The target is a carrier domain-containing protein from Streptosporangiaceae.

Target sequence: MGSVTTLTDQIREIWEEVLGISPIDDHDDVFDLGGHSLTITQIIVRMRKRLGVEVELDDFFDNPTIAGIVKLLGDD

Starting antibody Fv: VH: QVQLVQSGAEVKKPGASVKVSCKAFGYSFTVGVIHWVRQAPGQGLEWVGWISPILGSPKYAQKFQGRVTMTRDTSISTAYMELSRLRSDDTAVYYCARESEQPNEPGLAVWGQGTMVTVSS VL: DIQMTQSPSSVSASVGDRVTIACRASQDISNDLNWYQQRPGKAPQLLIYAASNLLSGVPSRFSGSGSGTDFTLTINSLQPEDFATYYCQQDLNTPYTFGGGTKLEIK

Folding the sequences together gives this model.
């Protein structure tokens, strides 16, 4: 039987892979972690492919933390 | 072993609906996305859409928007695709598929056995 | 939508031959290109992901190359079990589109 992982856990794995930083706190600001348009685009692509979520670069400007992105996806 | 098992063949009349199930085994159902792909007899592969089991949110190819509904029940590790207002050109084998659980391995590595849906008057 | 064009639509070859199948995207898809094998009456099976990465368990006689818009699948030393239809597929943007397929017939 499979184990359950949270959406937050799966997003954190993606951010950690792209940014090369671990651990990332859910309230860490992606731009403070060294994120920029290229790395955030890589995060967006992986989130779409692995999680089936569609977020845009502007969403990160408005919601620059893992917790913020998770809340944005839950509101949809 | 990772496996997707689909419901059996269906014969439908034009205007009816069909609901195909896809039960997952051997992995965490909420990790990854379940895709639906169809293949009309003698034809190529066509992506219908996906559903995110953790979110329950689907994405559909524009061609199917308004006629397809994708859902899931995480308690029984099962995804569903319902296609309504069936036409004869919806006759196809319908597959569910997903990517490997391995990080950074895109591509549909796991496929169900397919469900033949025949629409005839 | 991104259109995927495969060529040839069919090819006849002998066991031991080298076969090359081409796939062209209507726009730059970087390396977001997968290759599938489908034997008659069976579901497709993934062979290659991200243009050139061989899925575990796939024989090393299969290889993929290309990036951008032009991609190839190569089968070295064709075996009888390689008789199948081959599809390329882009997974950059939805809808995820497939090529029209290449039917490989063994003479």
């Amino acid at each position: 039987m499979g184990s359950v992982t949270t959406l937050t856990d799966q997003i954190r794995e993606i951010w950690e892979e792209v940014l090369g930083i671990s651990p990332i706190d859910d309230h860490d600001d992606v731009f403070d972690l060294g994120g920029h348009s290229l790395t955030i685009t890589q995060i967006i692509v992986r989130m779409r492919k692995r999680l089936g979520v569609e977020v845009e670069l502007d969403d990160f400007f408005d919601n620059p933390t893992i917790a913020g992105i998770v809340k944005l996806l839950g509101d949809d | 072993q990772v496996q997707l098992v689909q419901s059996g063949a269906e014969v439908k009349k034009p205007g009816a609906s069909v609901k195909v199930s896809c039960k997952a085994f051997g992995y965490s159902f909420t990790v990854g996305v379940i895709h639906w792909v169809r293949q009309a007899p003698g034809q190529g592969l066509e992506w219908v859409g996906w559903i995110s089991p953790i979110l329950g949110s689907p994405k559909y190819a524009q061609k199917f928007q308004g006629r397809v509904t994708m859902t899931r029940d995480t308690s029984i590790s099962t995804a569903y695709m319902e296609l309504s207002r069936l036409r004869s050109d919806d006759t196809a084998v319908y597959y569910c598929a997903r990517e490997s659980e391995q990080p950074n391995e895109p591509g549909l590595a796991v496929w169900g056995q397919g469900t033949m849906v025949t629409v005839s008057s | 939508d991104i259109q995927m064009t495969q060529s040839p639509s069919s090819v006849s070859a002998s066991v031991g031959d080298r076969v090359t199948i081409a796939c062209r995207a209507s726009q730059d898809i970087s390396n977001d290109l997968n290759w599938y094998q489908q034997r008659p009456g069976k579901a497709p099976q993934l062979l290659i992901y991200a243009a050139s990465n061989l899925l575990s368990g796939v024989p090393s006689r299969f290889s993929g190359s290309g990036s951008g818009t032009d991609f190839t699948l190569t089968i070295n030393s064709l075996q009888p079990e390689d008789f199948a239809t081959y599809y390329c597929q882009q997974d950059l943007n939805t809808p995820y589109t497939f090529g029209g397929g290449t039917k490989l017939e063994i003479k």

All structures and changes in binding described here are computed predictions, not measurements.

The first mutant is heavy-chain p.Gly32Lys + p.Val33Lys, with each chain numbered sequentially. In CDR-H1, Gly32 grazes target Arg50, and Val33 lies loosely against target Arg50, Leu51 and Gly52. The pair is predicted to diminish binding, so the starting design remains the template. No reliable pose emerges, but two long, positive side chains probably fit poorly beside a target arginine.

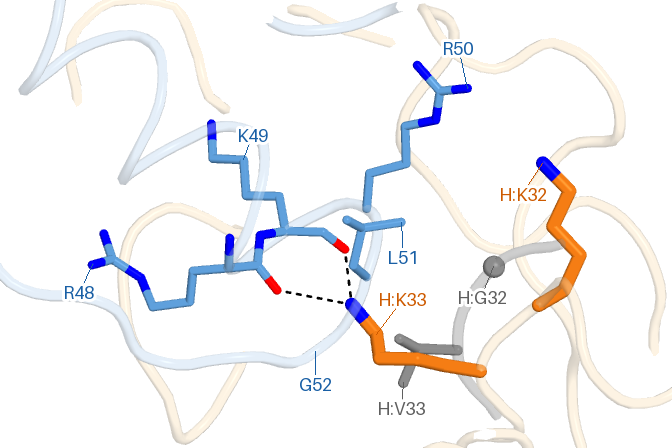
Heavy-chain p.Gly32Lys + p.Val33Lys, with old side chains in gray, new ones in orange and target Arg48 through Gly52 in blue. Each close-up shows one of several predicted models, with close polar atoms joined by dashes; the text goes by what most predictions agree on, which may be fewer bonds.

Next comes heavy-chain p.Glu99Leu + light-chain p.Asn93Gly. Glu99 in CDR-H3 has only faint contact with target Lys49, as does Asn93 in CDR-L3 with target Arg48. This mutant is predicted to boost binding and becomes the template. Leu99 brushes target Lys49 and Arg50, Gly93 stays near Arg48, and light-chain Asp91 now packs against Lys49. Leucine may suit the hydrocarbon stems of these basic residues, though neither mutation can be credited alone.

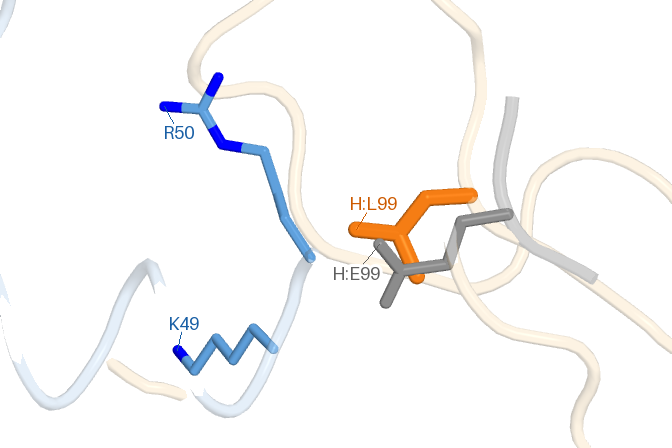
Heavy-chain p.Glu99Leu beside target Lys49 and Arg50.

Light-chain p.Asp91Gln + p.Gly93Gln alters CDR-L3, where Asp91 forms a salt bridge with target Lys49 and Gly93 skims target Arg48. The change is predicted to diminish binding. The complex cannot be modelled with confidence, but removing the negative charge that pairs with Lys49 is a plausible cost.

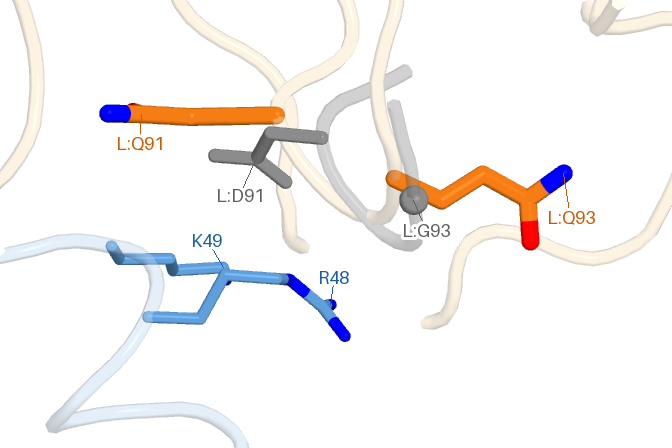
Light-chain p.Asp91Gln + p.Gly93Gln with target Arg48 and Lys49.

Heavy-chain p.Leu55Phe + light-chain p.Leu55Gln replaces two leucines. The heavy-chain one, in CDR-H2, lightly touches target Leu7 and Val53, while the light-chain one, in CDR-L2, has no lasting target contact. Together the mutations are predicted to diminish binding sharply. With no dependable pose, the cause is open: the ring may crowd the hydrophobic patch, or glutamine may unsettle the antibody's own packing.

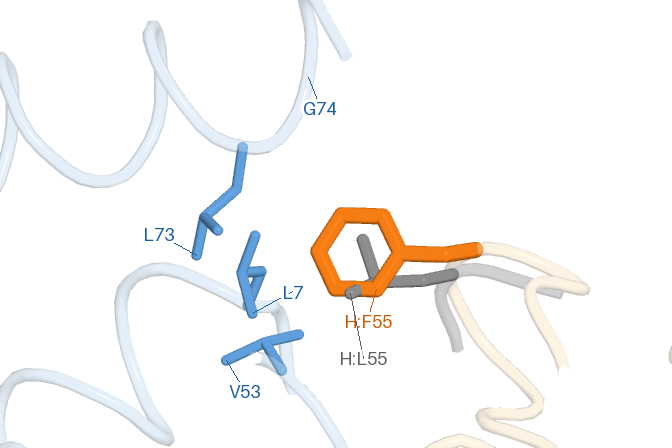
Heavy-chain p.Leu55Phe among target Leu7, Val53, Leu73 and Gly74.

In heavy-chain p.Thr30Asn + p.Leu55Lys, the leucine near target Leu7 and Val53 changes along with CDR-H1 Thr30, whose backbone hydrogen-bonds to target Gln10. Binding is predicted to diminish greatly. Neither new residue can be placed reliably. An altered CDR-H1 shape or a charge beside nonpolar target residues could be responsible, and the two effects cannot be separated.

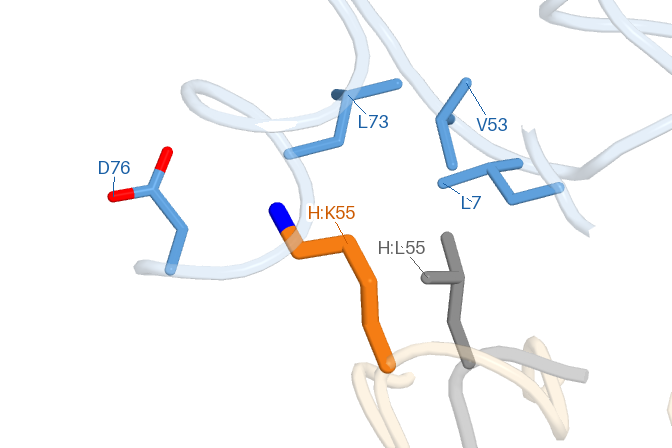
Heavy-chain p.Leu55Lys with target Leu7, Val53, Leu73 and Asp76.

Heavy-chain p.Pro103Ala + light-chain p.Thr94Val changes both CDR3 loops. Pro103 sits at the fringe of target Glu13, Glu17 and Arg50, and Thr94 grazes target Glu54. Predicted binding is essentially unchanged, and the template stays. Val94 remains near Glu54, the Ala103 backbone hydrogen-bonds to Arg50, and heavy-chain Thr30 bonds to the backbone of target Thr5. These gains may be offset by lost packing of heavy-chain Trp50 against target Arg48 and of light-chain Asp91 against target Lys49.

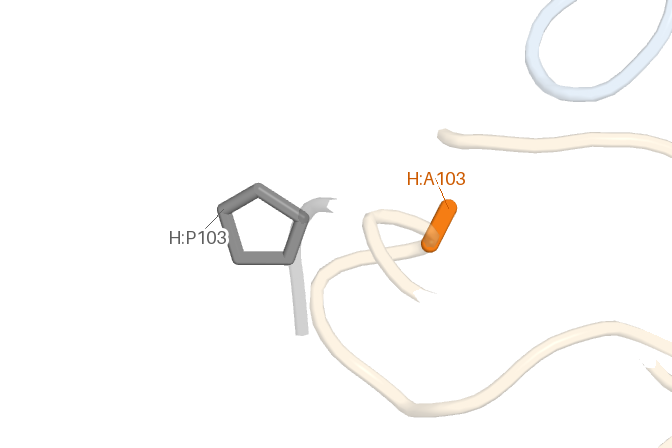
Heavy-chain p.Pro103Ala, with the old binder laid onto the new pose and no target residue near enough to draw.

Heavy-chain p.Ile54Phe + p.Pro103Trp introduces two aromatic residues. Ile54 in CDR-H2 rests against target Thr6 and Leu7, while Pro103 only skirts target Glu13, Glu17 and Arg50. The mutant is predicted to diminish binding. It yields no trustworthy structure, so excess bulk at either site is only a possible explanation.

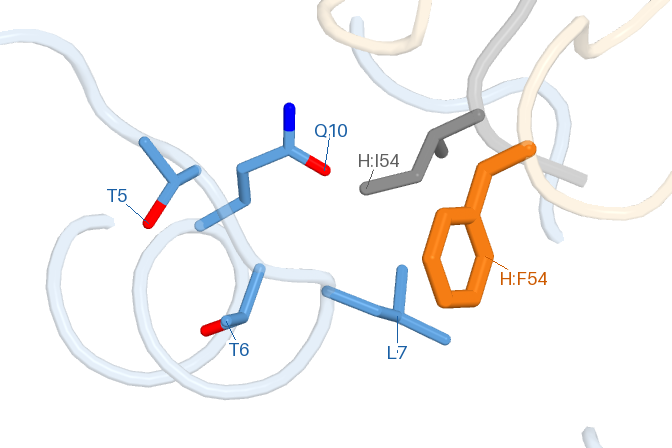
Heavy-chain p.Ile54Phe near target Thr5, Thr6, Leu7 and Gln10.

The next mutant is heavy-chain p.Thr30Tyr + light-chain p.Asp91Asn. In the template, the Thr30 backbone bonds to target Gln10, and Asp91 packs and pairs with target Lys49. These mutations are predicted to diminish binding severely, and the pose is uncertain. Asparagine keeps the shape of aspartate without its charge, so this result, like the glutamine one, suggests that the charge matters. The bulky tyrosine may also contribute.

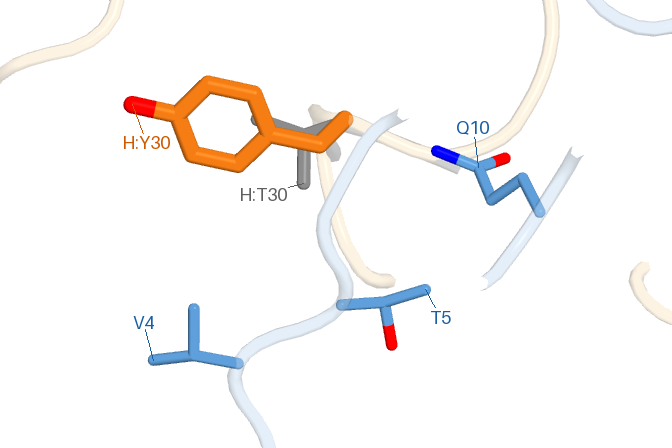
Heavy-chain p.Thr30Tyr beside target Val4, Thr5 and Gln10.

Heavy-chain p.Asn104Lys + p.Pro106Glu places opposite charges in CDR-H3, where Asn104 hydrogen-bonds to target Arg46 and Pro106 just reaches target Lys49. The pair is predicted to boost binding and is carried forward. Lys104 lies against target Glu17, while Glu106 packs against target Lys49 and Arg50 and forms salt bridges with both. Light-chain Asp32 also gains packing with Lys49. The likely benefit is that each new side chain meets target residues of opposite charge.

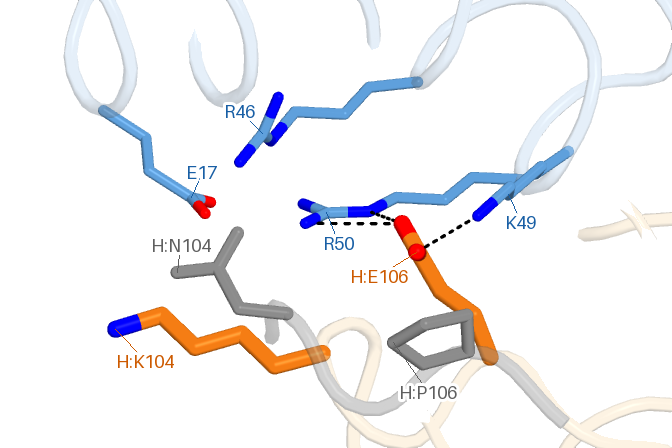
Heavy-chain p.Asn104Lys + p.Pro106Glu with target Glu17, Arg46, Lys49 and Arg50.

Heavy-chain p.Leu55Arg + p.Pro103Ile is made on this new template, in which Leu55 rests on target Leu7, and Pro103 both packs against target Arg50 and bonds to it through the backbone. Predicted binding diminishes. Arg55 trades Leu7 for a salt bridge with target Asp75, and Ile103 keeps the packing but loses the hydrogen bond. The new ion pair apparently does not repay those losses.

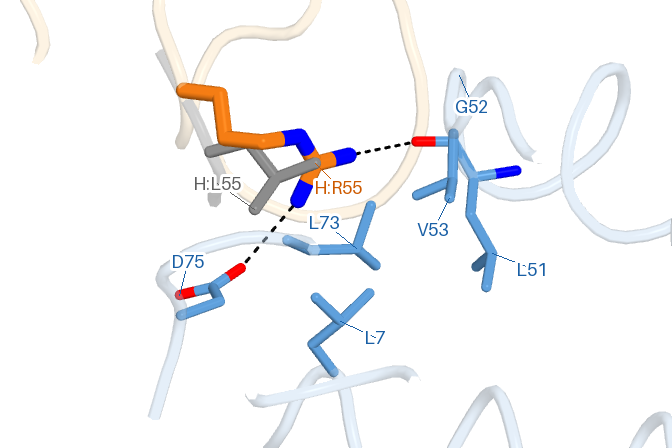
Heavy-chain p.Leu55Arg among target Leu7, Val53, Leu73 and Asp75.

Back in CDR-H1, heavy-chain p.Thr30Asn + p.Val33Ser replaces a threonine that now brushes target Val4, Thr5 and Gln10, and a valine seated on target Leu51. This combination is predicted to diminish binding. Asn30 has no persistent contact, and Ser33 only grazes target Leu51 and Gly52. Heavy-chain Ile54 also loses its packing with target Leu7, as does light-chain Asp32 with target Lys49. Serine may be too small and polar to cover Leu51.

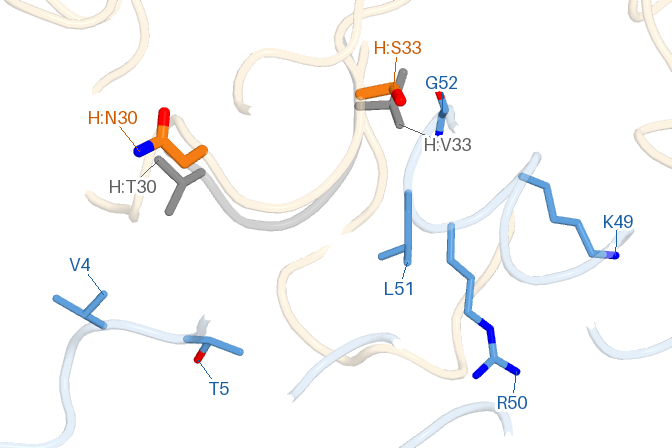
Heavy-chain p.Thr30Asn + p.Val33Ser with target Val4, Thr5, Leu51 and Gly52.

Heavy-chain p.Pro103Val + p.Glu106Ala changes the proline bonded to target Arg50 and the glutamate bridging target Lys49 and Arg50. The mutations are predicted to diminish binding. Neither replacement holds a steady contact, and light-chain Asp32 stops packing against Lys49. Heavy-chain Lys104 gains contact with Arg50 and heavy-chain Glu105 pairs with target Arg46, but this seems a poor substitute for the former grip.

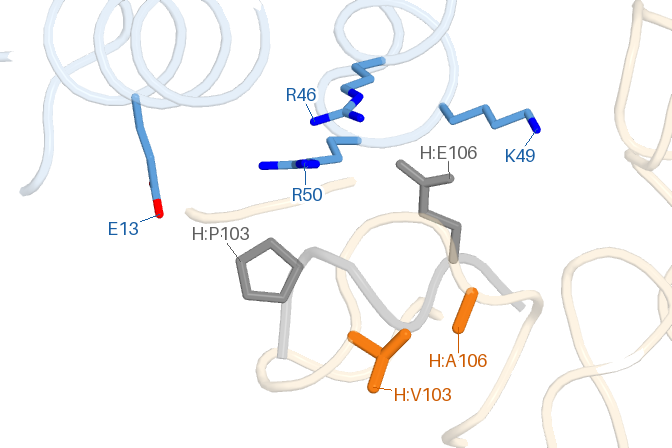
Heavy-chain p.Pro103Val + p.Glu106Ala near target Glu13, Arg46, Lys49 and Arg50.

With heavy-chain p.Leu99Glu + p.Glu106Trp, the leucine lying against target Arg50 reverts, and the glutamate paired with target Lys49 and Arg50 becomes aromatic. Binding is predicted to diminish. Glu99 forms a salt bridge with Arg50, and Trp106 spreads over target Arg46, Lys49 and Arg50. The heavy-chain Glu105 backbone bonds to Arg50, while heavy-chain Lys104 leaves target Glu17. The acid appears more useful at 106, where it reaches both basic neighbours, than at 99.

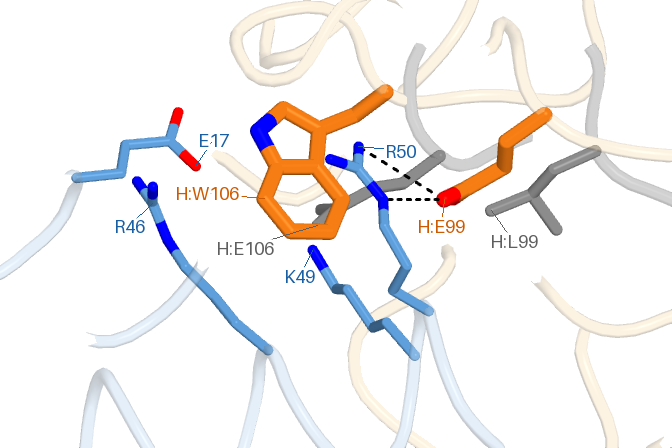
Heavy-chain p.Leu99Glu + p.Glu106Trp with target Glu17, Arg46, Lys49 and Arg50.

Heavy-chain p.Val31Gln + p.Leu55Lys replaces side chains that rest on target Gln10 and Leu7, respectively. Predicted binding holds roughly level, and the template is kept. Gln31 makes no regular contact, but Lys55 packs and forms a salt bridge with target Asp76. Heavy-chain Ser52 gains packing and a hydrogen bond with the backbone of target Gly52, and heavy-chain Ile54 meets target Val53. These contacts may compensate. Given the earlier Lys55 mutant, tolerance seems to depend on the template or the accompanying mutation.

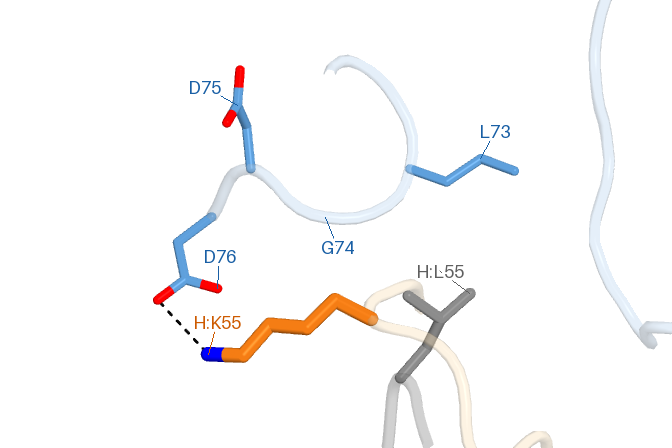
Heavy-chain p.Leu55Lys near target Leu73 through Asp76, with the old binder laid onto the new pose.

Next is heavy-chain p.Lys59Gln + p.Pro103Gln. Lys59 in CDR-H2 packs and forms a salt bridge with target Glu54, and Pro103 holds target Arg50. The prediction shows little change, so neither mutation is retained. Gln59 scarcely reaches Glu54, while Gln103 preserves the proline's packing and backbone bond. Packing is also lost between heavy-chain Lys104 and target Glu17, heavy-chain Glu106 and Arg50, and light-chain Asp32 and target Lys49. The contacts do not explain why this costs so little.

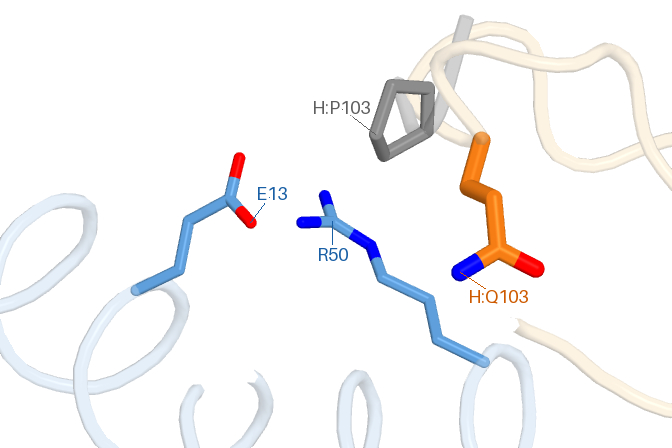
Heavy-chain p.Pro103Gln beside target Glu13 and Arg50.

Light-chain p.Asp32Tyr + p.Tyr96Gln alters neighbours of target Lys49: Asp32 in CDR-L1 packs and pairs with it, and Tyr96 in CDR-L3 touches it lightly. Binding is predicted to stay about the same, and the template stands. Gln96 remains marginal, Tyr32 settles on target Val45, heavy-chain Trp50 meets Lys49, and the backbones of heavy-chain Val33 and target Arg50 hydrogen-bond. This may balance heavy-chain Lys104 and Glu106 releasing target Glu17 and Arg50, respectively.

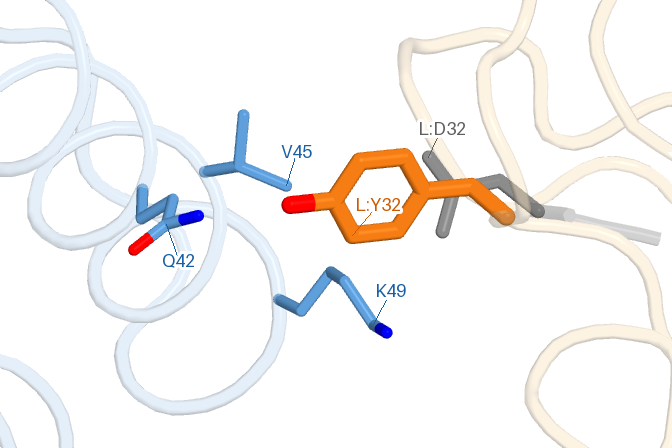
Light-chain p.Asp32Tyr with target Gln42, Val45 and Lys49.

Heavy-chain p.Lys59Arg + light-chain p.Gly93Asn exchanges the lysine paired with target Glu54 and restores asparagine where glycine skims target Arg48. The mutant is predicted to boost binding and takes over as template. Arg59 keeps the salt bridge, though not the packing, and Asn93 hydrogen-bonds to Arg48. Light-chain Leu92 and Tyr96 gain packing with target Val45 and Lys49, respectively, while light-chain Asp32 loses its packing with Lys49. A better-seated CDR-L3 may contribute, which hints that the earlier gain owed more to heavy-chain Leu99 than to the glycine.

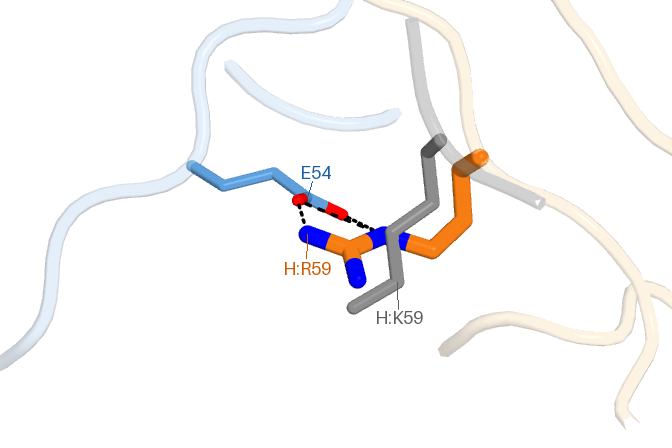
Heavy-chain p.Lys59Arg beside target Glu54.

Heavy-chain p.Trp50Met + p.Lys104Ala shrinks two side chains. Trp50 in CDR-H2 covers target Arg48, Gly52 and Glu54, and Lys104 lies against target Glu17. The pair is predicted to diminish binding. Met50 only brushes Arg48 and Gly52, and Ala104 grazes target Arg50, although light-chain Tyr96 gains packing with Arg48. Losing the broad indole surface, the lysine's reach, or both is the probable cause.

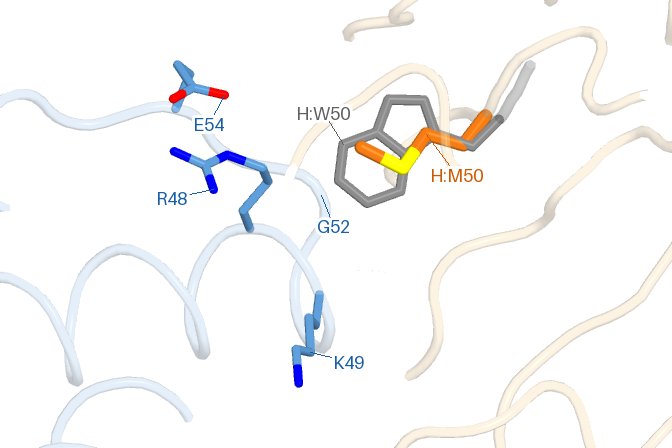
Heavy-chain p.Trp50Met with target Arg48, Lys49, Gly52 and Glu54.

The best design overall carries heavy-chain p.Lys59Arg + p.Glu99Leu + p.Asn104Lys + p.Pro106Glu, with the light chain back at its starting sequence. Together these mutations are predicted to boost binding greatly over the start, and the interface is modelled with moderate confidence.

Final design: VH: QVQLVQSGAEVKKPGASVKVSCKAFGYSFTVGVIHWVRQAPGQGLEWVGWISPILGSPRYAQKFQGRVTMTRDTSISTAYMELSRLRSDDTAVYYCARLSEQPKEEGLAVWGQGTMVTVSS VL: DIQMTQSPSSVSASVGDRVTIACRASQDISNDLNWYQQRPGKAPQLLIYAASNLLSGVPSRFSGSGSGTDFTLTINSLQPEDFATYYCQQDLNTPYTFGGGTKLEIK

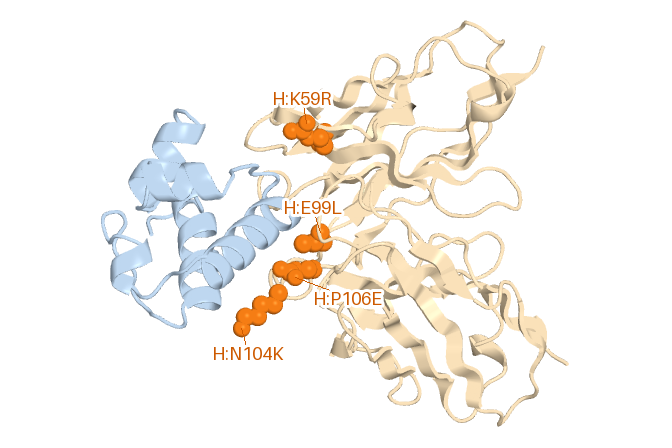
The whole final complex, with the target pale blue, the binder pale orange and side chains that differ from the start as orange spheres.

The predictions favor a binder that surrounds the target's basic helix end, Arg48, Lys49 and Arg50, with well-placed acids and close packing. Heavy-chain Glu106 and light-chain Asp91 appear to supply the main salt bridges, while light-chain Asp32 seems more replaceable. Heavy-chain Leu99 offers target Arg50 a nonpolar surface, and the heavy-chain Pro103 backbone offers it a hydrogen bond that alanine or glutamine can also make. Light-chain Asn93 and the light-chain Leu92 backbone hydrogen-bond to target Arg48.

Around that core, the models favor long basic side chains at heavy-chain 59 and 104, facing target Glu54 and Glu17, and a broad aromatic at heavy-chain 50. Aliphatic residues suit heavy-chain 33, against target Leu51, and heavy-chain 54 and 55, against target Leu7, although 55 can accept lysine in one setting. Because the mutations come in pairs, single-site advice is tentative. The predictions argue against neutralizing heavy-chain Glu106 or light-chain Asp91 and, within the heavy chain, against lysines at 32 and 33, aromatic rings at 54, 55 or 103, and asparagine or tyrosine at 30.